# Substitutions in a nanobody against acylphosphatase

Our target is an acylphosphatase from Alphaproteobacteria.

Target sequence: MSVRVIVRGHVQGVGFRAWTAATARSYQLSGWVRNRSDGTVEAIFHGDKDDVSAMLEACEDGPLAARVQAIDTETIDSGQIEPGFRQKPTLMTA

Starting nanobody, numbered sequentially along the chain: DVQLQASGGGSVQAGGSLRLSCVASQNISNFLMMGWYRQVPGSQRERVALILADDLIYAGSVEGRFTISRDNAKNSIYLQMNNLKPEDSAVYYCRALYRGFYWGQGTQVTVSS

Modelled complex:
Amino acid sequence: MSVRVIVRGHVQGVGFRAWTAATARSYQLSGWVRNRSDGTVEAIFHGDKDDVSAMLEACEDGPLAARVQAIDTETIDSGQIEPGFRQKPTLMTA
Amino acid sequence: DVQLQASGGGSVQAGGSLRLSCVASQNISNFLMMGWYRQVPGSQRERVALILADDLIYAGSVEGRFTISRDNAKNSIYLQMNNLKPEDSAVYYCRALYRGFYWGQGTQVTVSS
């Protein structure tokens, strides 16, 4: 199962990406996380449905310093997601 | 905001059945996650059954006895609970993920020996 997530709120500069990578790895999820220049955090989670659901529930709170206000989600095709979980460079939006 | 209204709780003898319903205040066809959780006094809420996109997830203790389903036309999910046991007694809550997480109010299920 693969899900794309956009996390909105006070979610940058609070350790969100590092927390996401550590938590996703603890659930044996593959994918990635990055900041977007619009202030959001974007992630892809790929793995077992039980683990994806646990990760989504963890994102409700995020790391201690974060204030999550919204979580936009979208199911996506899993065919291009490499094994492992990584942090990616910030996506600069127009 | 999403409002969730749970109903269908009650008292039954062990081995009996109940059907819980949860009605959302808006169209649920785009909700990624909806499901049922339960709580006994003094414990944290625990997952019972979940619809995640098109997949169904059950707690091991209820698999084979409970069935979660969705009716998009009625903006509702259901929990059919068969072969009920005293340990299934709890307050049952529905939950949804749509731009955030939402809880419904609880409905009490009591199973007597």

Every complex we discuss is a computed model, and every binding outcome is a prediction drawn from those models.

## F101G

We begin in the binder's CDR3, where Phe101 rests against Leu56, Glu57 and Glu60 on a target helix, and we substitute glycine. F101G in the binder is predicted to weaken binding to the target sharply. No reliable pose emerges. Glycine removes the whole ring and loosens the backbone, and either effect could matter. The starting design remains the running best.

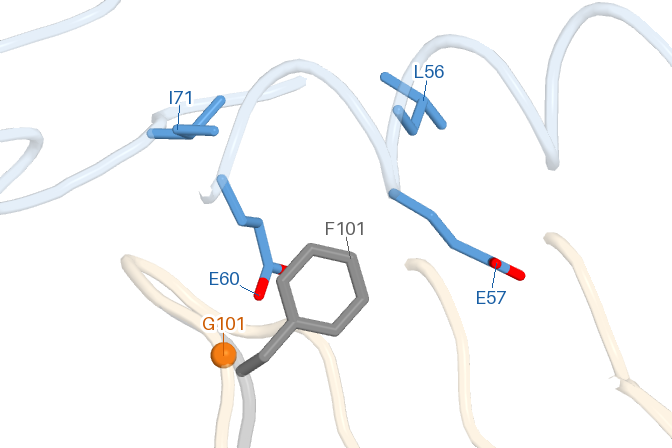
F101G beside target Leu56, Glu57, Glu60 and Ile71, with the old side chain in gray, the new residue in orange and the target's residues in blue. Here and below, any dashes link polar atoms that lie close in one sampled model; a bond that most other predictions lack is treated as absent in the text.

## F101H

Now we try histidine against that same helix, in place of Phe101. In this binder, F101H is expected to reduce binding greatly, and again the complex cannot be placed with confidence. Histidine is aromatic but smaller and more polar, so it probably covers the target's Leu56 poorly. We keep phenylalanine.

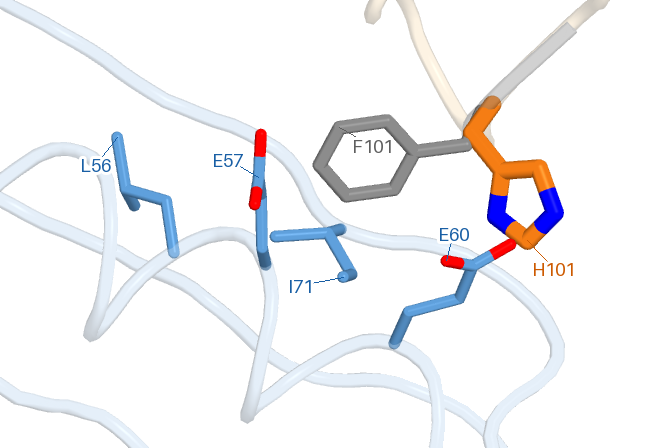
F101H laid onto the earlier design's pose, with target Leu56, Glu57, Glu60 and Ile71.

## L52F

Over in CDR2, the binder's Leu52 touches the target's Met1, Lys49 and Ser53. We look at L52F, and the predicted call is that it enhances binding. The ring keeps those neighbors and also reaches the target's Val52 and Leu56. It likely fills hydrophobic space between strand and helix that leucine leaves open. This design becomes the running best.

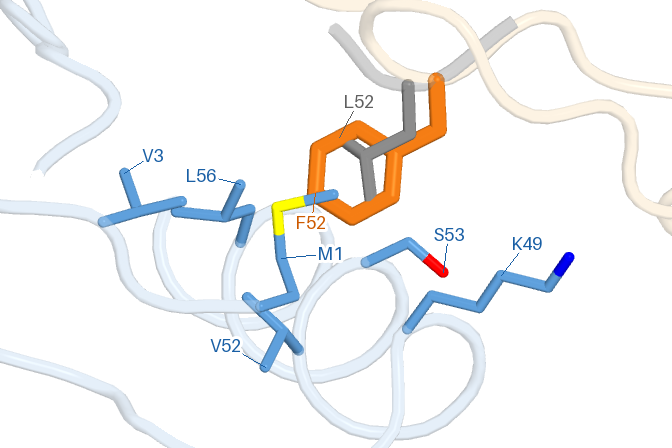
L52F among target Met1, Val3, Lys49, Val52, Ser53 and Leu56.

## R99T

Arg99, in the binder's CDR3, forms a salt bridge with target Asp72 and a backbone-to-backbone hydrogen bond with target Ile71. Substituting threonine is predicted to strengthen binding to the target.

The salt bridge goes, but the backbone bond survives, and the binder's Leu32 and Leu97 pick up contact with target Val3 and Leu56, respectively. Threonine favors an extended backbone, which may suit pairing with a strand. It also removes a positive charge that lies near the target's Arg8 in the starting model. We carry R99T forward along with L52F.

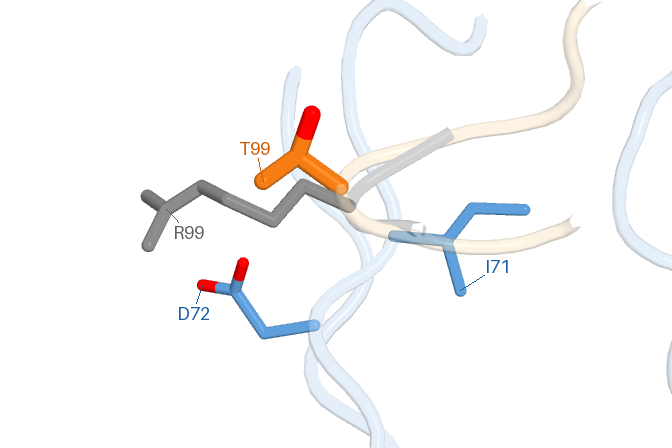
R99T next to target Ile71 and Asp72.

## T99G

We stay with the binder's new Thr99, whose backbone pairs with target Ile71, and substitute glycine. In this binder, T99G is computed to reduce binding. The hydrogen bond is still there, so the contacts don't explain the drop. Perhaps a more flexible loop costs more to hold in place. Threonine stays.

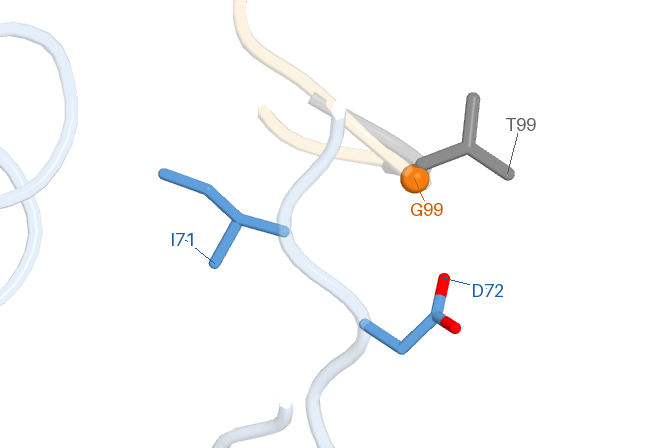
T99G next to target Ile71 and Asp72.

## M33S

In CDR1, the binder's Met33 lies across Ser53, Leu56 and Glu57 of the target helix. For M33S, the prediction is much weaker binding. The variant has no dependable pose, but serine is short and polar, and it plausibly leaves a gap where methionine covers the helix. The running best is unchanged.

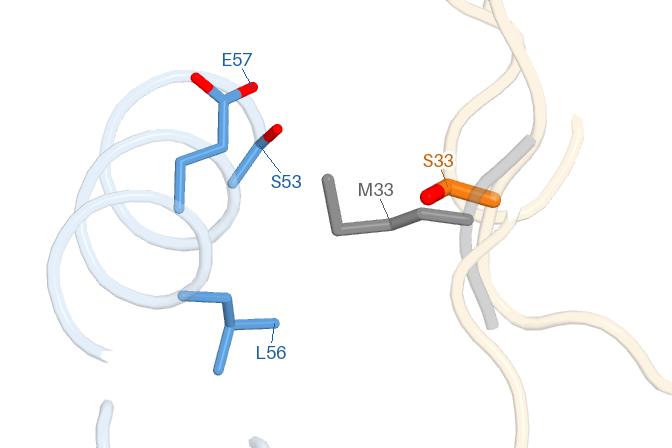
M33S facing target Ser53, Leu56 and Glu57.

## F101R

In the running best, the binder's Phe101 touches target Ile71 as well as Leu56, Glu57 and Glu60. This step puts arginine there. F101R is predicted to weaken binding to the target severely.

In a shifted pose, arginine lies against target Asp61, forming a salt bridge and a hydrogen bond to its backbone, while binder Leu97 meets target Glu60. But the binder loses Arg95's salt bridge to Glu57 and Thr99's backbone bond to Ile71. The new charge pair apparently cannot repay the loss of these bonds and of the ring's packing. Phenylalanine stays.

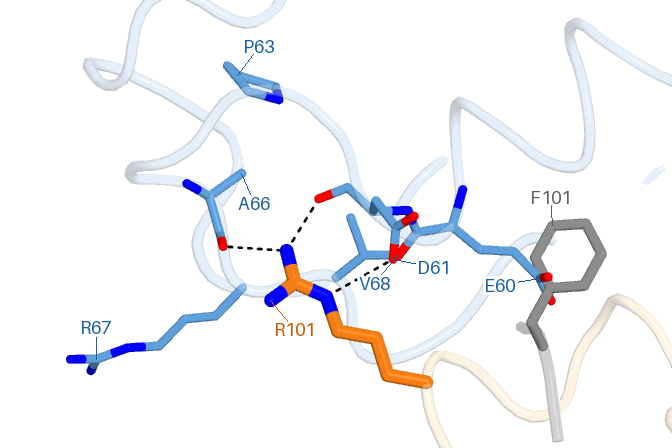
F101R with the old binder laid onto the new pose, near target Glu60, Asp61, Pro63, Ala66, Arg67 and Val68.

## L32Y

Back in CDR1, the binder's Leu32 sits on Val3 and Thr73 in the target's strands. We substitute tyrosine, and in this binder the modelled effect is a large reduction in binding.

Tyrosine keeps both contacts, adds target Leu56 and Glu74, and hydrogen bonds to Thr75. Meanwhile, the binder's Leu97 loses its hold on target Leu56. The larger ring may crowd its neighbors, so notice that touching more of the target need not mean fitting better. We keep leucine.

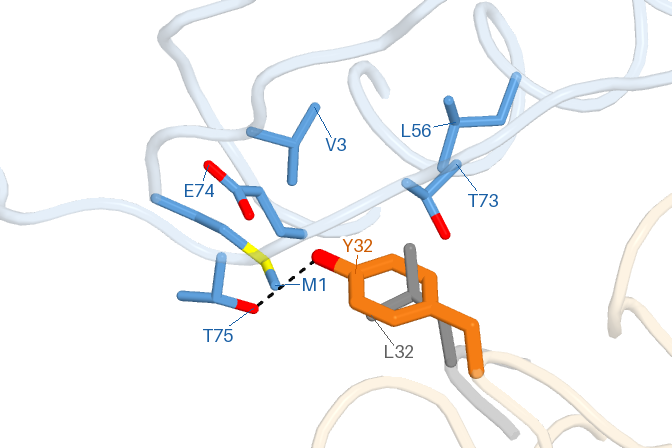
L32Y among target Met1, Val3, Leu56, Thr73, Glu74 and Thr75.

## L56H

The binder has a Leu56 of its own, in CDR2, which now only grazes the target's Lys49. We look at L56H, and the predicted call is reduced binding. Histidine makes no lasting contact with the target, although the neighboring binder Asp55 gains a salt bridge to Lys49. The contacts leave this result unexplained, and we set the substitution aside.

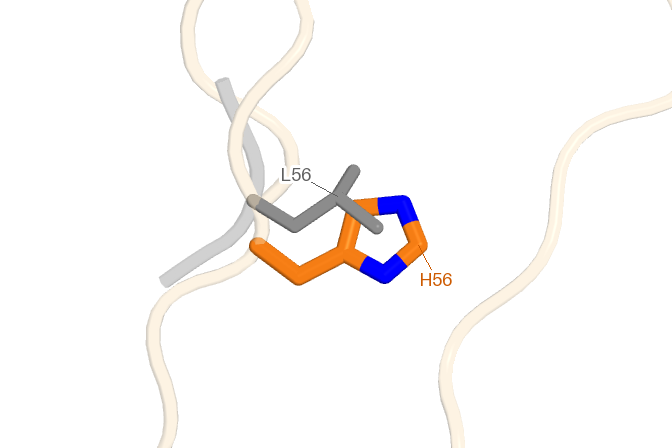
L56H in the binder, with no target residue close enough to be drawn.

## F52W

The binder's Phe52 now nestles among target Met1, Val3, Lys49, Val52, Ser53 and Leu56. We enlarge it to tryptophan. F52W is expected to weaken binding to the target greatly, and no trustworthy pose is found. A hollow that accommodates phenylalanine may simply be too small for a double ring. Phe52 remains.

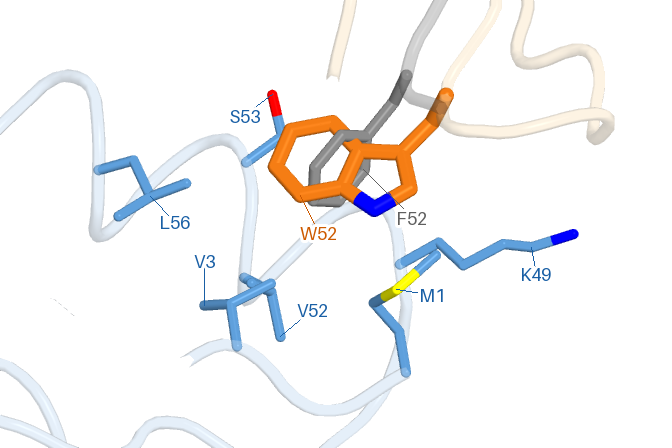
F52W among target Met1, Val3, Lys49, Val52, Ser53 and Leu56.

## F101Y

Next we add just a hydroxyl to the binder's Phe101, the ring on target Leu56, Glu57, Glu60 and Ile71. In this binder, F101Y is predicted to reduce binding sharply.

Tyrosine hydrogen bonds to the backbone of target Leu56 and still touches Leu56, Glu60 and Ile71. However, both it and binder Met33 lose contact with Glu57. Making room for a polar tip probably disturbs a snug fit. The running best stands.

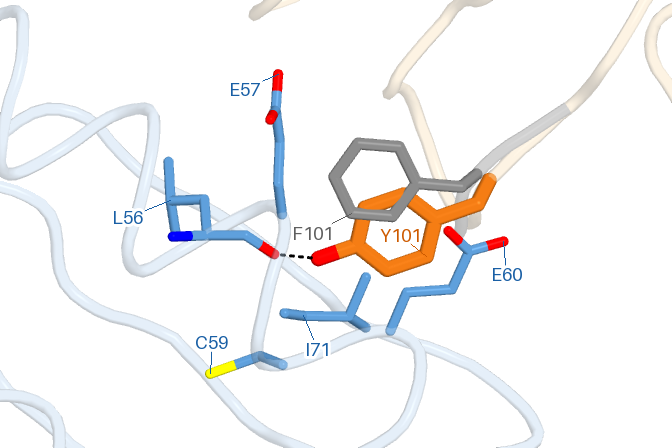
F101Y beside target Leu56, Glu57, Cys59, Glu60 and Ile71.

## L32I

Here we swap the binder's Leu32, on target Val3 and Thr73, for its isomer. For L32I, the computed verdict is weaker binding. Isoleucine holds on to Thr73 but misses Val3, and binder Met33 loses target Glu57. Branching closer to the backbone seems to put the same bulk in a less useful place. Leucine stays.

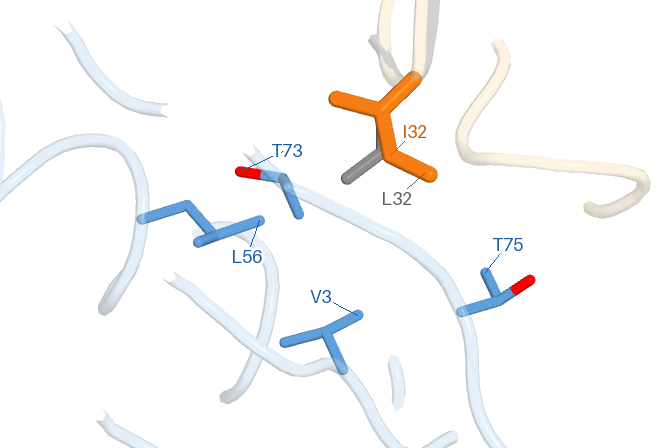
L32I near target Val3, Leu56, Thr73 and Thr75.

## F101M

This step offers methionine to the patch that binder Phe101 covers, target Leu56, Glu57, Glu60 and Ile71. F101M is predicted to weaken binding to the target by a wide margin, and the pose is uncertain. Methionine is hydrophobic but flexible, which suggests that the site depends on a flat, rigid shape as well as nonpolar character. We retain the ring.

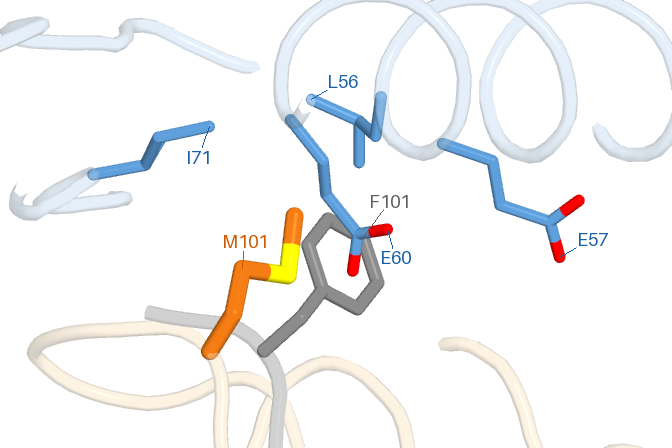
F101M beside target Leu56, Glu57, Glu60 and Ile71.

## F52Q

We return to the binder's Phe52, between the target's Met1 and Val3 and the helix from Lys49 to Leu56, and substitute glutamine. In this binder, F52Q is expected to reduce binding greatly. No convincing complex forms in the model. An amide is likely a poor partner for this largely nonpolar hollow, so phenylalanine stays.

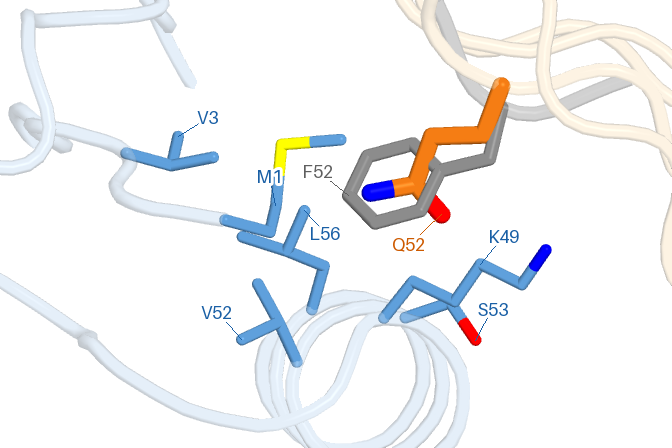
F52Q laid onto the earlier design's pose, with target Met1, Val3, Lys49, Val52, Ser53 and Leu56.

## L97Q

The binder's Leu97, in CDR3, leans on the target's Leu56. We look at L97Q, and the predicted call is a steep fall in binding. We get no reliable pose to inspect. Binder Met33, Phe52 and Phe101 also gather around that target leucine, so glutamine would presumably bring a polar group into a hydrophobic cluster. We keep Leu97.

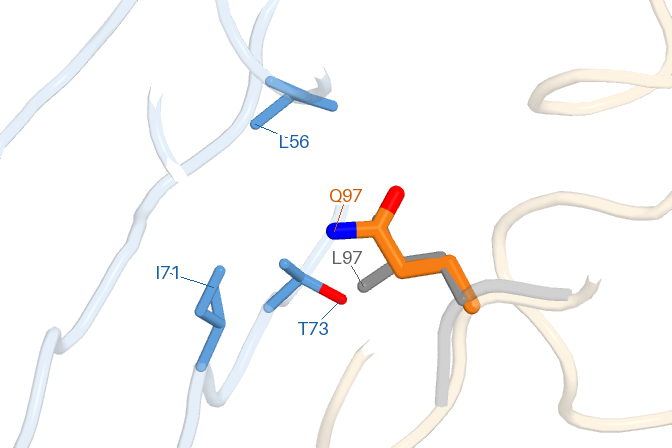
L97Q laid onto the earlier design's pose, with target Leu56, Ile71 and Thr73.

## Y98R

Next door, the binder's Tyr98 only brushes target Ile71 and Thr73, and we substitute arginine. Y98R is computed to weaken binding to the target substantially. Arginine brushes the same residues, but binder Leu97 comes away from target Leu56. The direct contacts don't account for so large a change, though tyrosine may help shape the loop. It stays.

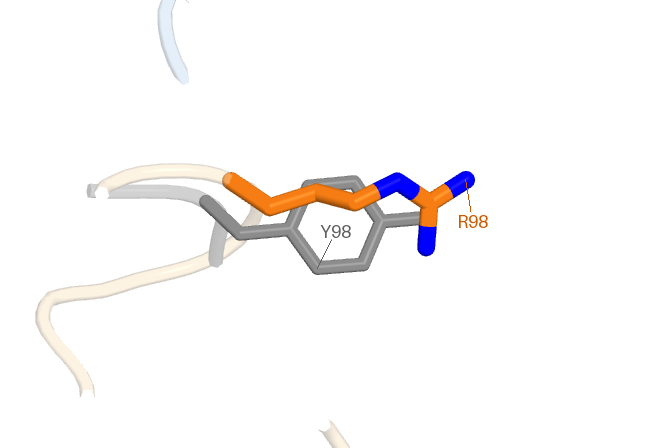
Y98R in the binder, with no target residue close enough to be drawn.

## G100A

Gly100, also in the binder's CDR3, makes only glancing contact with target Ile71. We add a methyl group. In this binder, G100A is predicted to boost binding.

Alanine lightly touches target Gln69, Ala70 and Ile71. These contacts are faint, so the benefit may come from steadying the loop with a side chain small enough to fit beside the strand. G100A joins L52F and R99T in the running best.

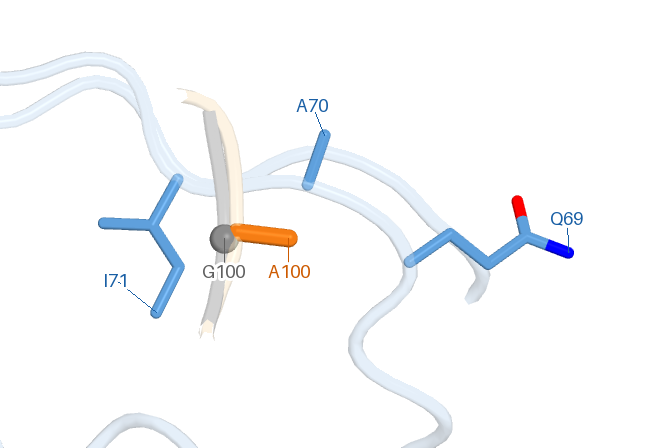
G100A alongside target Gln69, Ala70 and Ile71.

## A100I

Now we replace the binder's Ala100, skimming target Gln69, Ala70 and Ile71, with isoleucine. For A100I, the prediction is far weaker binding. Isoleucine presses on Ala70, but binder Leu97 loses target Leu56, and the framework's Trp103 loses a hydrogen bond to target Glu60. The extra bulk probably nudges the loop out of position. We keep alanine.

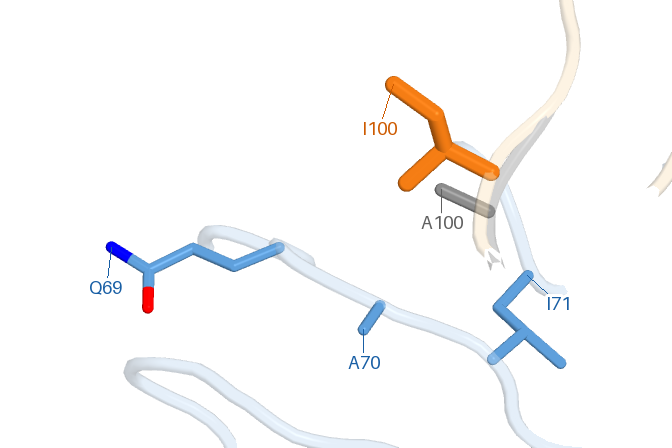
A100I alongside target Gln69, Ala70 and Ile71.

## The design we end with

The best design overall carries L52F, R99T and G100A. Its modelled interface is confident, and it is predicted to bind far better than the starting nanobody.

Final sequence: DVQLQASGGGSVQAGGSLRLSCVASQNISNFLMMGWYRQVPGSQRERVALIFADDLIYAGSVEGRFTISRDNAKNSIYLQMNNLKPEDSAVYYCRALYTAFYWGQGTQVTVSS

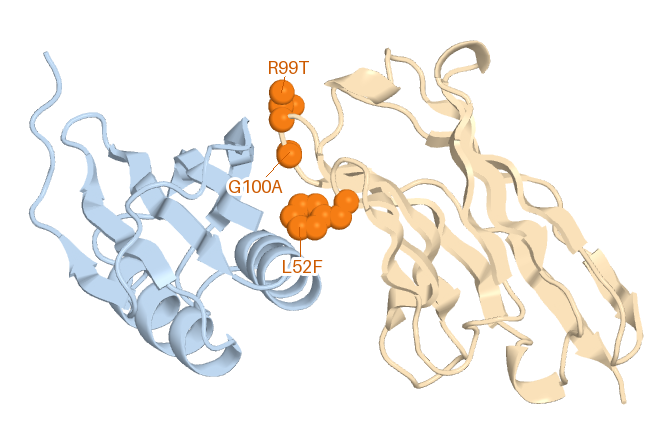
The whole final complex, with the target in pale blue, the binder in pale orange and the side chains that differ from the start as orange spheres.

## What this target wants from a binder

So what do the predictions favor? First, close-fitting hydrophobic cover around the target's Leu56, supplied by the binder's Met33, Phe52, Leu97 and Phe101. Phenylalanine does best among the residues tried at both 52 and 101, and leucine at 32 suits the nearby target Val3 and Thr73.

Second, they favor a CDR3 that lies neatly along the target's strand. That means threonine at 99, with its backbone bonded to Ile71, and a small alanine at 100. Tyr98 and the binder's CDR2 Leu56 are worth keeping even though they hardly meet the target.

The final model also has polar partners for the target helix. Binder Arg47 and Arg95 pair with Glu57, and Tyr37 hydrogen bonds to it. Arg95 and Trp103 engage Glu60, and Arg47 also bonds to Ser53. Binder Asp55 and Ile57 rest against Lys49. None of these binder positions is varied here, so their importance is inferred from the structure alone.

Finally, the predictions argue against polar side chains in the hydrophobic cluster, glycine at 99 or 101, and extra bulk at 32, 52 or 100. Against this target, they favor preserving the close packing over adding a hydrogen bond or salt bridge that disturbs it.